# Shaping a nanobody against an AIG2-like protein

The target is an AIG2-like family protein from Pseudomonadota.

Target sequence: MTSETFLYFAYGSNMSAPRLLAADRTPSAQWMGAARVAGYRLVFDKVGRDGSGKADCERTGAPTDVVHGALFRIALGDRPALDRAEGLGNGYDAFEIGVDTDSGVASALTYLATRKDAALRPFTWYMHHVLHGARQCGLPSAYIAAIERVTAVRDLDAVRETHELSIYSKR

Starting nanobody, numbered sequentially: QVQLQESGGGLVQPGGSLRLSCAASGSTSSILSTGWYRQAPGKQRELVAAIARSGSTNYADSVKGRFTISRDNAKNTVYLQMNSLKPEDTAVYYCTAGTPSADGFYWGQGTQVTVSS

Co-folded model of the target and the binder:
């Protein structure tokens, strides 16, 4: 129980609490429900290290564009692991943004895409994480339906896919 | 500042039930979420269940269908009903609450749940 923490806004695969709370990520994370940012849209064009598309909270400036996500409070000591898991400097950079919460506006850390390729598609296991988190947060049904319609491709590395999805098969 | 008091832990046989309670006091109007995390010896702390201010719930996959989180706003109390308990549910269960403020990360002292024959 550290005294020093930060807020983190996740809009992609880290919305999945089982993924984010893993020992090699941020085991200190406390799920705080949904939050959202206006002036952004969700696309899946961030260049991933595995050659797939990852979530991009893309600034549009349009007030009707909204990205929904999960808000977490995380111990500062887990920040280096979070940066590594997000691949800081490898197509994402860290930013503080204002997010709308159910009890007012708060400043939160997030990772915004810096390398994009519209031709990329996310892997189906990646979208599984995104949808798991979106459903856990109770994000709007139309928003979830839009995510469900994203074209995803199967990862030809079956070992990676099995590893990624193993967190949901616990007995 | 928020204070959390857990109760309801204990020893139970496999297949049994327990109900945990977490009463919040202090500056409770800014709470965005209240929930339960657990830690077994030698293991990392994990989310069990949480309920957001909106009423949305988040459950660990290992407890879905067996555990139910609920909230009584008049009493500032969150409950975790734990059914069909298994030995692997044995852990210290911590009530937690999150607020958006800089110091908004609160834990109770923990309550032991032991599931064994």
């Amino acid at each position: 129980m550290t005294s020093e923490t930060f807020l983190y806004f996740a809009y992609g695969s880290n919305m999945s609490a089982p993924r984010l709370l893993a020992a090699d990520r941020t085991p200190s994370a406390q799920w705080m429900g949904a939050a959202r940012v206006a002036g952004y849209r969700l696309v899946f064009d961030k260049v991933g290290r595995d050659g797939s598309g990852k979530a991009d909270c893309e600034r549009t400036g349009a007030p009707t564009d909204v990205v929904h996500g999960a808000l977490f409070r995380i111990a500062l000591g887990d920040r280096p692991a979070l940066d590594r898991a997000e691949g800081l400097g490898n197509g994402y950079d860290a930013f503080e943004i204002g997010v709308d919460t159910d009890s007012g506006v708060a400043s939160a850390l997030t990772y915004l895409a810096t390398r994009k390729d519209a031709a990329l598609r996310p892997f189906t296991w990646y979208m599984h994480h995104v949808l798991h988190g979106a459903r856990q947060c109770g994000l709007p049904s139309a928003y979830i339906a839009a995510i469900e319609r994203v074209t995803a491709v199967r990862d030809l590395d079956a070992v990676r896919e099995t590893h990624e999805l193993s967190i949901y098969s616990k007995r | 500042q928020v204070q959390l008091q857990e109760s309801g832990g204990g020893l139970v046989q496999p297949g049994g039930s327990l109900r945990l309670s977490c009463a919040a006091s202090g500056s409770t109007s800014s709470i965005l979420s209240t929930g339960w995390y657990r830690q077994a010896p030698g293991k990392q702390r994990e989310l069990v269940a949480a309920i957001a201010r909106s009423g949305s719930t988040n459950y660990a996959d290992s407890v879905k269908g067996r555990f139910t989180i609920s909230r009584d706003n008049a009493k500032n109390t969150v409950y975790l009903q734990m059914n069909s308990l298994k030995p692997e549910d044995t852990a210290v269960y911590y009530c937690t609450a999150g607020t958006p403020s800089a110091d908004g990360f609160y834990w109770g002292q923990g309550t032991q749940v032991t599931v064994s024959s």

Every structure and binding change here is a computed prediction, unconfirmed by measurement.

## The CDR loops

Binder A52 rests against target W31, and binder S101 hydrogen-bonds through its backbone to target R73. If we swap in A52→M and S101→R, does the binder hold on any differently?

Yes, its predicted hold is far weaker than that of its parent, the starting design. No reliable pose emerges. Arginine might repel target R73, but neither mutation is tested alone.

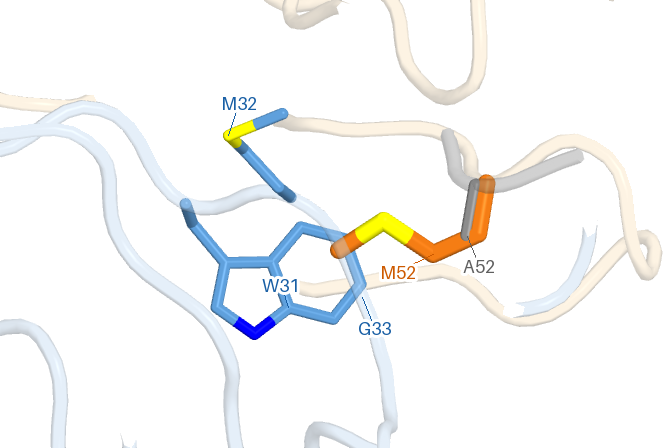
A52→M overlaid on the parent's pose near target W31, M32 and G33, with the old side chain gray, the new orange and the target blue. Only one of the repeated predictions is pictured each time, with dashes for its possible hydrogen bonds; the description keeps to bonds found in a majority of the models.

Binder L32 lies against target M32 and T101–S103, G98 grazes target M32, and P100's backbone bonds to target R73. What verdict would you give L32→A, G98→E and P100→W?

Unfavorable: predicted binding falls, and the candidate's placement is uncertain. Lost leucine packing or crowding in CDR3 could be responsible.

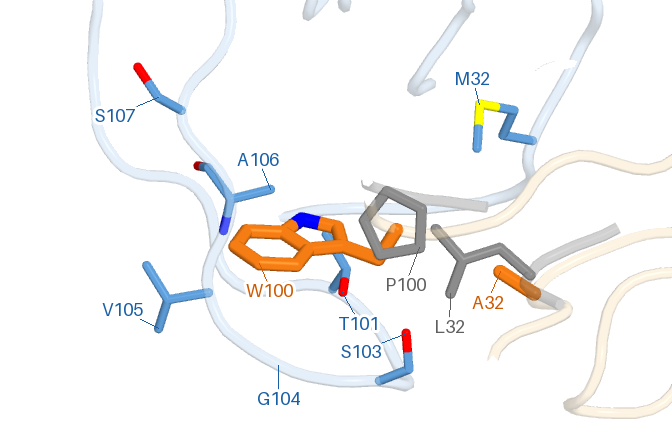
P100→W and L32→A overlaid on the parent's pose near target M32, T101 and S103–S107.

Binder Y59 and A97 have no steady contacts, while A102's backbone bonds to target R73. Would Y59→K, A97→G and A102→T hurt the grip?

No, they are predicted to improve it, and this candidate becomes the parent. K59's backbone bonds to target Q136, T102 only brushes target T5 and R73, and G97 still lacks a partner. These contacts do not clearly explain the gain.

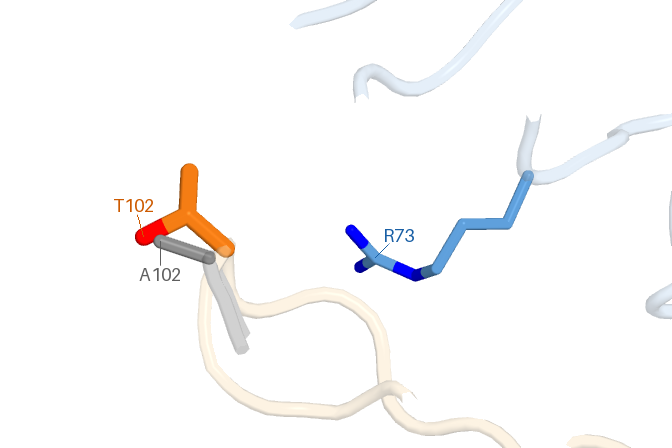
A102→T beside target R73.

The backbones of binder K59 and S101 bond to target Q136 and R73 respectively, and T96 hydrogen-bonds to target Q30. Do K59→M, T96→S and S101→G change the hold?

Yes, it is predicted to loosen greatly. The backbone bonds survive, but S96 merely packs against target Q30. Binder L32 and R53 lose contacts while L47 and S54 gain some. Glycine may make CDR3 too flexible.

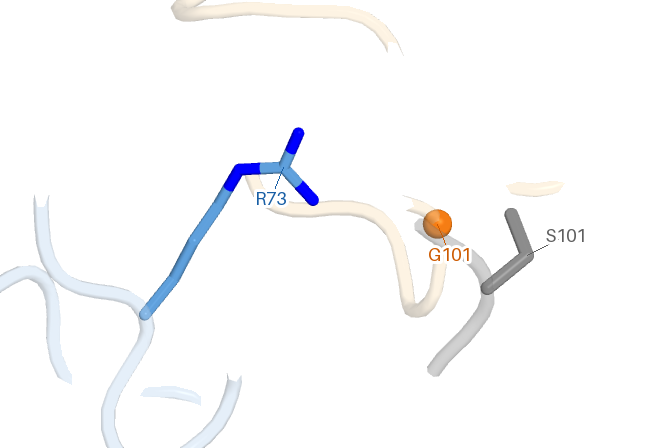
S101→G beside target R73.

## Around target W31, D102 and Q136

Binder S30 skims target S103, S54 target D102, and T57 target W31 and Q136. How would you judge S30→K, S54→T and T57→L?

Unfavorably: computed binding goes down. K30's backbone bonds to target S103 and T54 packs against target D102, but L57 adds nothing. Binder P100 loses its bond to target R73, which may outweigh the gains.

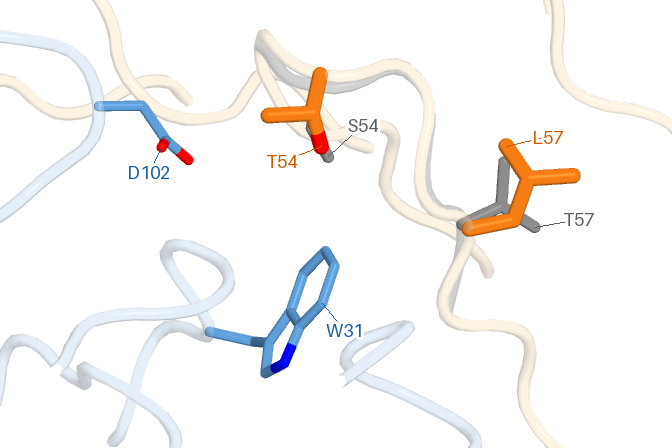
T57→L and S54→T beside target W31 and D102.

Binder S33 bonds to target W31's backbone, N58 touches target W31 and bonds to Q136, and binder G104 grazes target R73. Would S33→L, N58→Q and G104→A weaken binding?

Yes, severely, in the prediction, and no dependable pose remains. Leucine lacks serine's hydroxyl and glutamine reaches farther than asparagine, so close polar contacts may be disrupted.

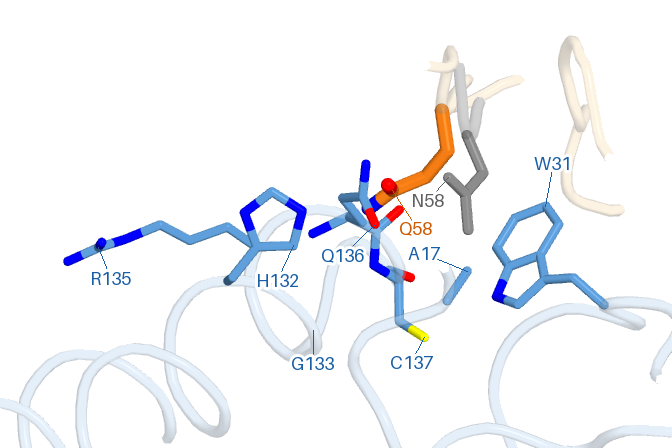
N58→Q overlaid on the parent's pose near target A17, W31, H132 and Q136.

Binder S54 sits lightly against target D102, as T57 does against target W31 and Q136. With S54→R and T57→F, is the hold any different?

Yes, the modelled hold weakens. R54 bonds to target D102's backbone, while F57 makes only glancing contacts. Binder L47 gains packing, but L32 and Q44 lose some, suggesting that the larger side chains shift the binder.

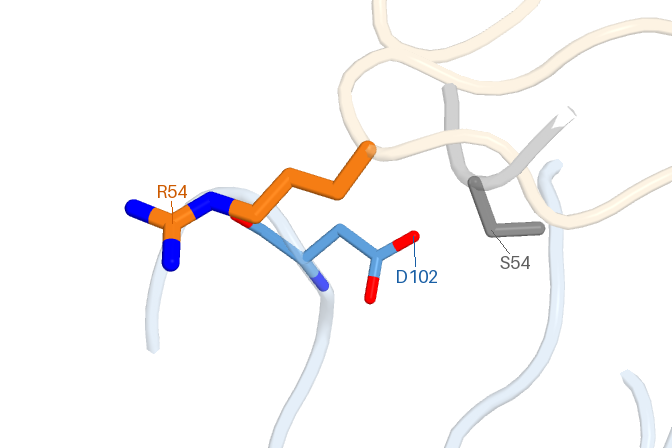
S54→R beside target D102.

Binder N58 meets target W31 and hydrogen-bonds to Q136, while binder G98 just reaches target M32. What is your verdict on N58→F and G98→M?

Strongly unfavorable: predicted binding drops steeply, with no convincing placement. Phenylalanine cannot replace the amide's hydrogen bond, and methionine may not fit where glycine does.

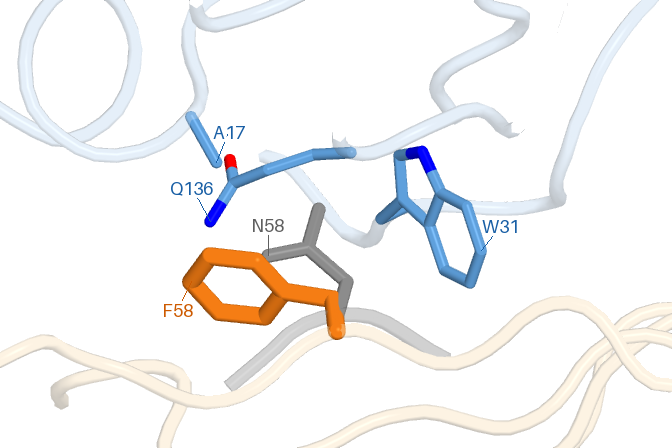
N58→F overlaid on the parent's pose near target A17, W31 and Q136.

## Along the target's strands

Binder T102 brushes target T5 and R73, and binder G104 also skims that arginine. Would T102→Y and G104→Y hurt the grip?

Yes, the expected grip is far weaker, and the pose is unresolved. Light contact need not mean there is room for aromatic rings.

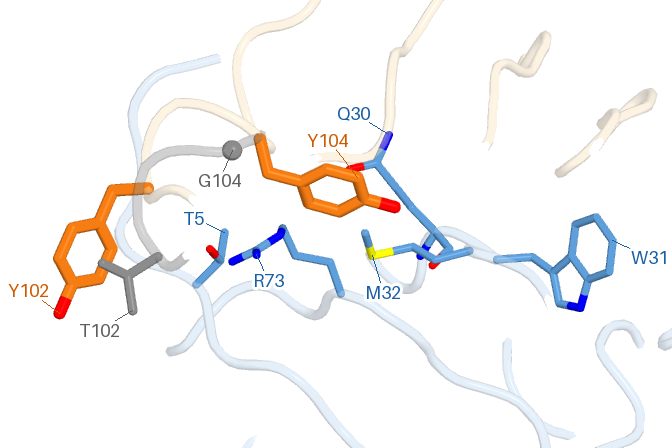
T102→Y and G104→Y overlaid on the parent's pose near target T5, Q30–M32 and R73.

Binder T34 has no lasting contact, and A52 rests on target W31. If we introduce T34→M and A52→M, does the hold change?

Yes, it is predicted to tighten, giving us a new parent. M52 spans target W31, M32 and G33, while M34 gains no partner. Binder L47 picks up target A17, although binder L32 loses packing and binder K43 and K86 approach like charges. Methionine's longer nonpolar reach plausibly helps, but neither mutation is isolated. The earlier loss with A52→M may therefore reflect S101→R or the absence of M34.

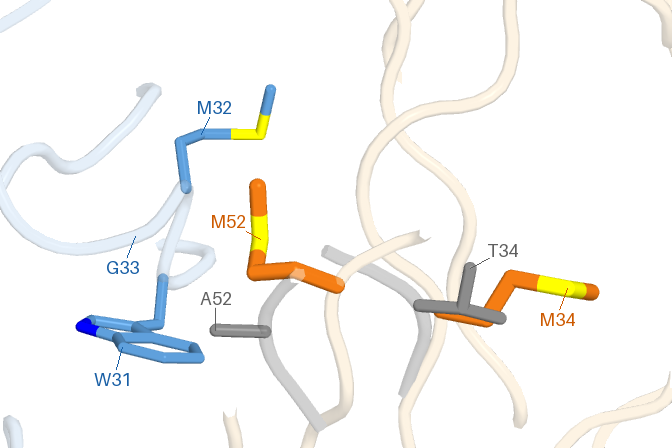
A52→M and T34→M with target W31, M32 and G33.

Binder T96 now leans on target Q30, and T102's backbone bonds to target T5. How would you rate T96→N and T102→N?

Unfavorably: modelled binding declines. N102 keeps its bond and N96 gains one to target Q30, but binder Y106 loses its backbone bond to that glutamine. The exchange may be a poor one.

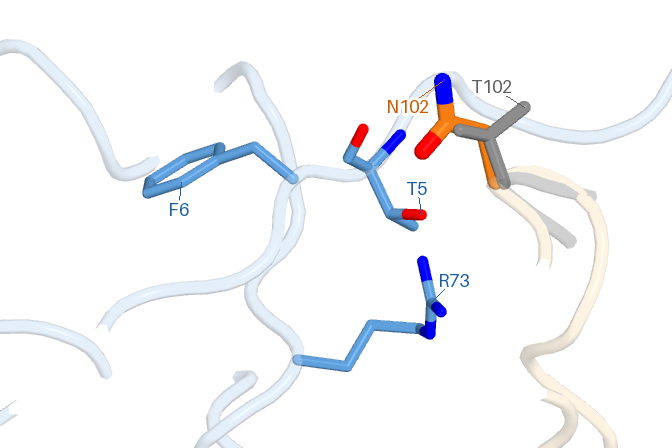
T102→N beside target T5, F6 and R73.

Binder A50 and N58 press against target W31, N58 also meets target Q136, and G97 grazes target Q30. Would A50→S, N58→S and G97→N cost any grip?

Yes, a great deal by prediction, leaving no trustworthy pose. The serines may cover the tryptophan poorly, or asparagine may crowd CDR3.

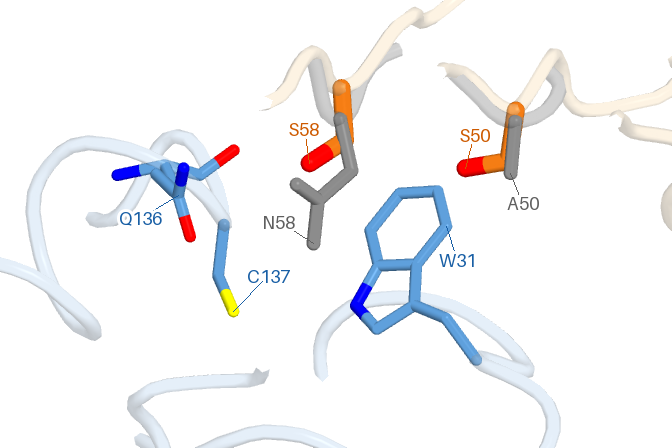
N58→S and A50→S overlaid on the parent's pose near target W31, Q136 and C137.

Binder S56 lightly touches target W31 and D102. Does S56→F alone alter the hold?

Yes, the computed hold is far weaker. This mutation accounts for the loss, though without a credible pose, crowding by the ring is only an inference.

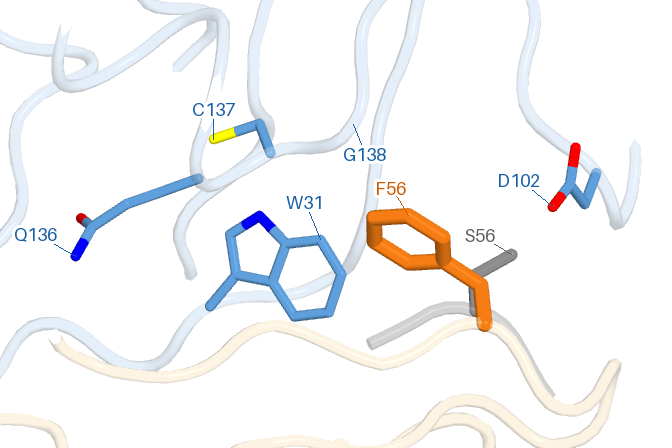
S56→F overlaid on the parent's pose near target W31, D102 and Q136–G138.

## CDR3 and the surroundings of target R73

Binder P100 bonds through its backbone to target R73. What verdict would you give P100→L?

Favorable: predicted binding rises, and this candidate becomes the parent. L100 keeps the bond and adds packing against target A106, while binder K86 no longer sits near target K170. Leucine probably helps by covering nonpolar surface beyond proline's reach.

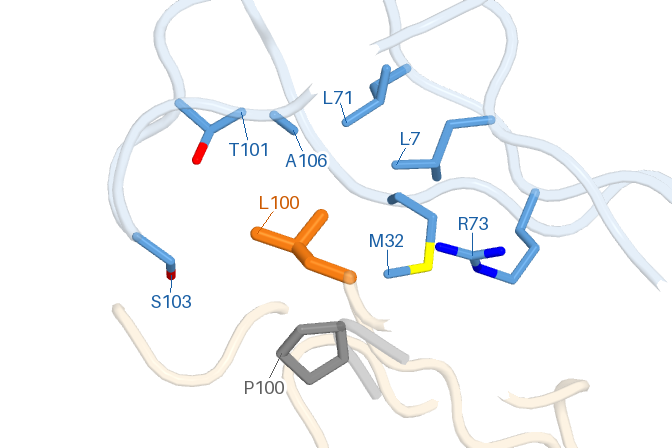
P100→L near target L7, M32, L71, R73 and A106.

Binder T99 also offers its backbone to target R73. Would T99→S hurt the grip?

No, predicted binding holds about steady, and the parent stays. The bond persists, and binder K59 regains its backbone bond to target Q136. Threonine's extra methyl group seems to matter little.

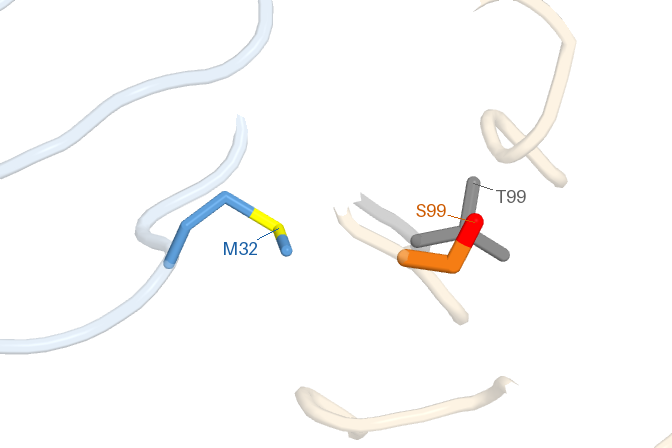
T99→S beside target M32.

Binder T96 lies against target Q30, and G98 skims target Q30 and M32. Binder L100 engages target R73 and A106. With T96→R, G98→M and L100→V, does the binder hold differently?

Yes, far more weakly in the prediction, with no settled pose. Every candidate replacing G98 has this placement problem, hinting at tight space, although other mutations always accompany it.

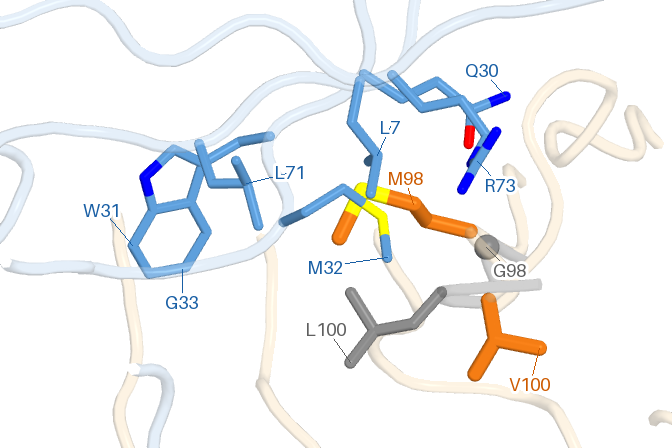
L100→V and G98→M overlaid on the parent's pose near target L7, Q30–G33, L71 and R73.

Binder T57 and K59 brush target Q136, T57 also reaches target W31, and G97 grazes target Q30. How would you judge T57→Y, K59→N and G97→E?

Very unfavorably: expected binding falls sharply, and the arrangement is uncertain. Burying glutamate's charge in a cramped spot is one possible cause.

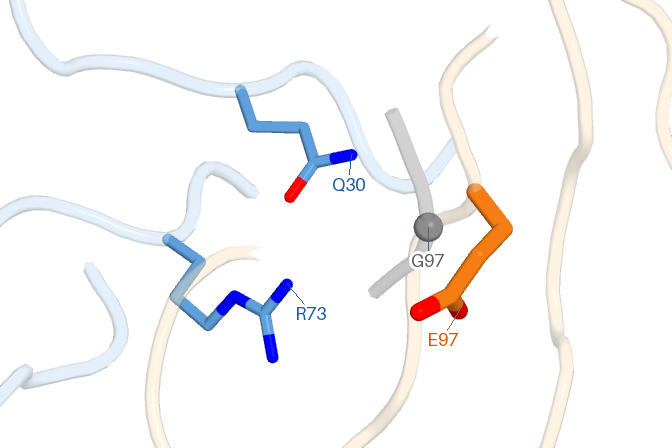
G97→E with target Q30 and R73.

Binder G104 now has no steady contact with the target. Would G104→P weaken the grip?

Yes, it is predicted to. P104 skims target S3, and although binder S54 and K59 gain bonds, binder T96 and Y106 lose contacts with target Q30, as Q44 does with target P18. Proline's restricted backbone probably reshapes the loop.

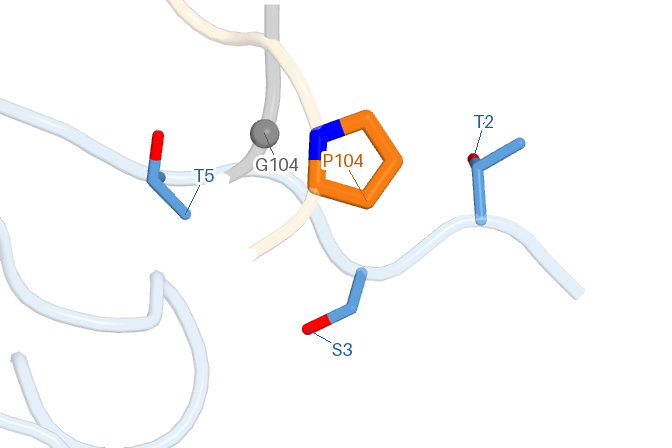
G104→P beside target T2, S3 and T5.

## The whole interface

The best design carries T34→M, A52→M, Y59→K, A97→G, P100→L and A102→T, and its predicted binding is far better than the start's.

Final sequence: QVQLQESGGGLVQPGGSLRLSCAASGSTSSILSMGWYRQAPGKQRELVAAIMRSGSTNKADSVKGRFTISRDNAKNTVYLQMNSLKPEDTAVYYCTGGTLSTDGFYWGQGTQVTVSS

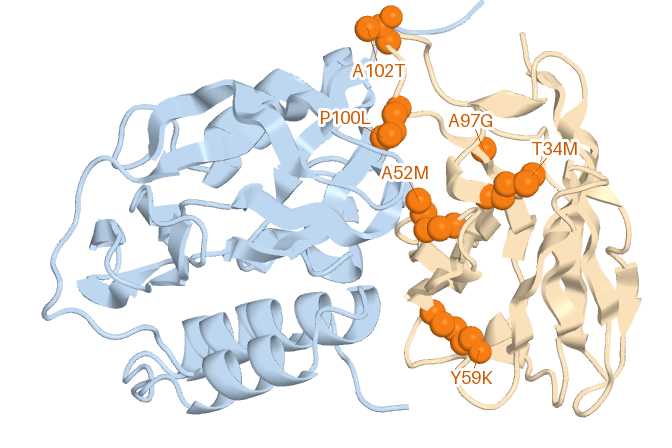
The final complex, with the target pale blue, the binder pale orange and side chains that differ from the start as orange spheres.

The predictions favor nonpolar cover over target W31–G33, supplied by a small A50 and a longer M52, the latter introduced alongside M34. They also favor keeping compact polar residues nearby: binder S33 bonds to target W31's backbone, and binder N58 fits against target W31 and Q136. The binder's framework extends the interface through Y37, Q44, R45, L47 and D61.

In CDR3, the backbone of positions 99–101 holds target R73. Threonine or serine serves at 99, while leucine at 100 adds nonpolar packing. Binder T96, F105, W107 and the backbone of Y106 surround target Q30.

The predictions disfavor phenylalanine at binder position 56 and proline at 104. Less certainly, because these mutations come in groups, they disfavor enlarging binder G97, G98, G104, S54 or T57, and replacing N58, T96 or S101.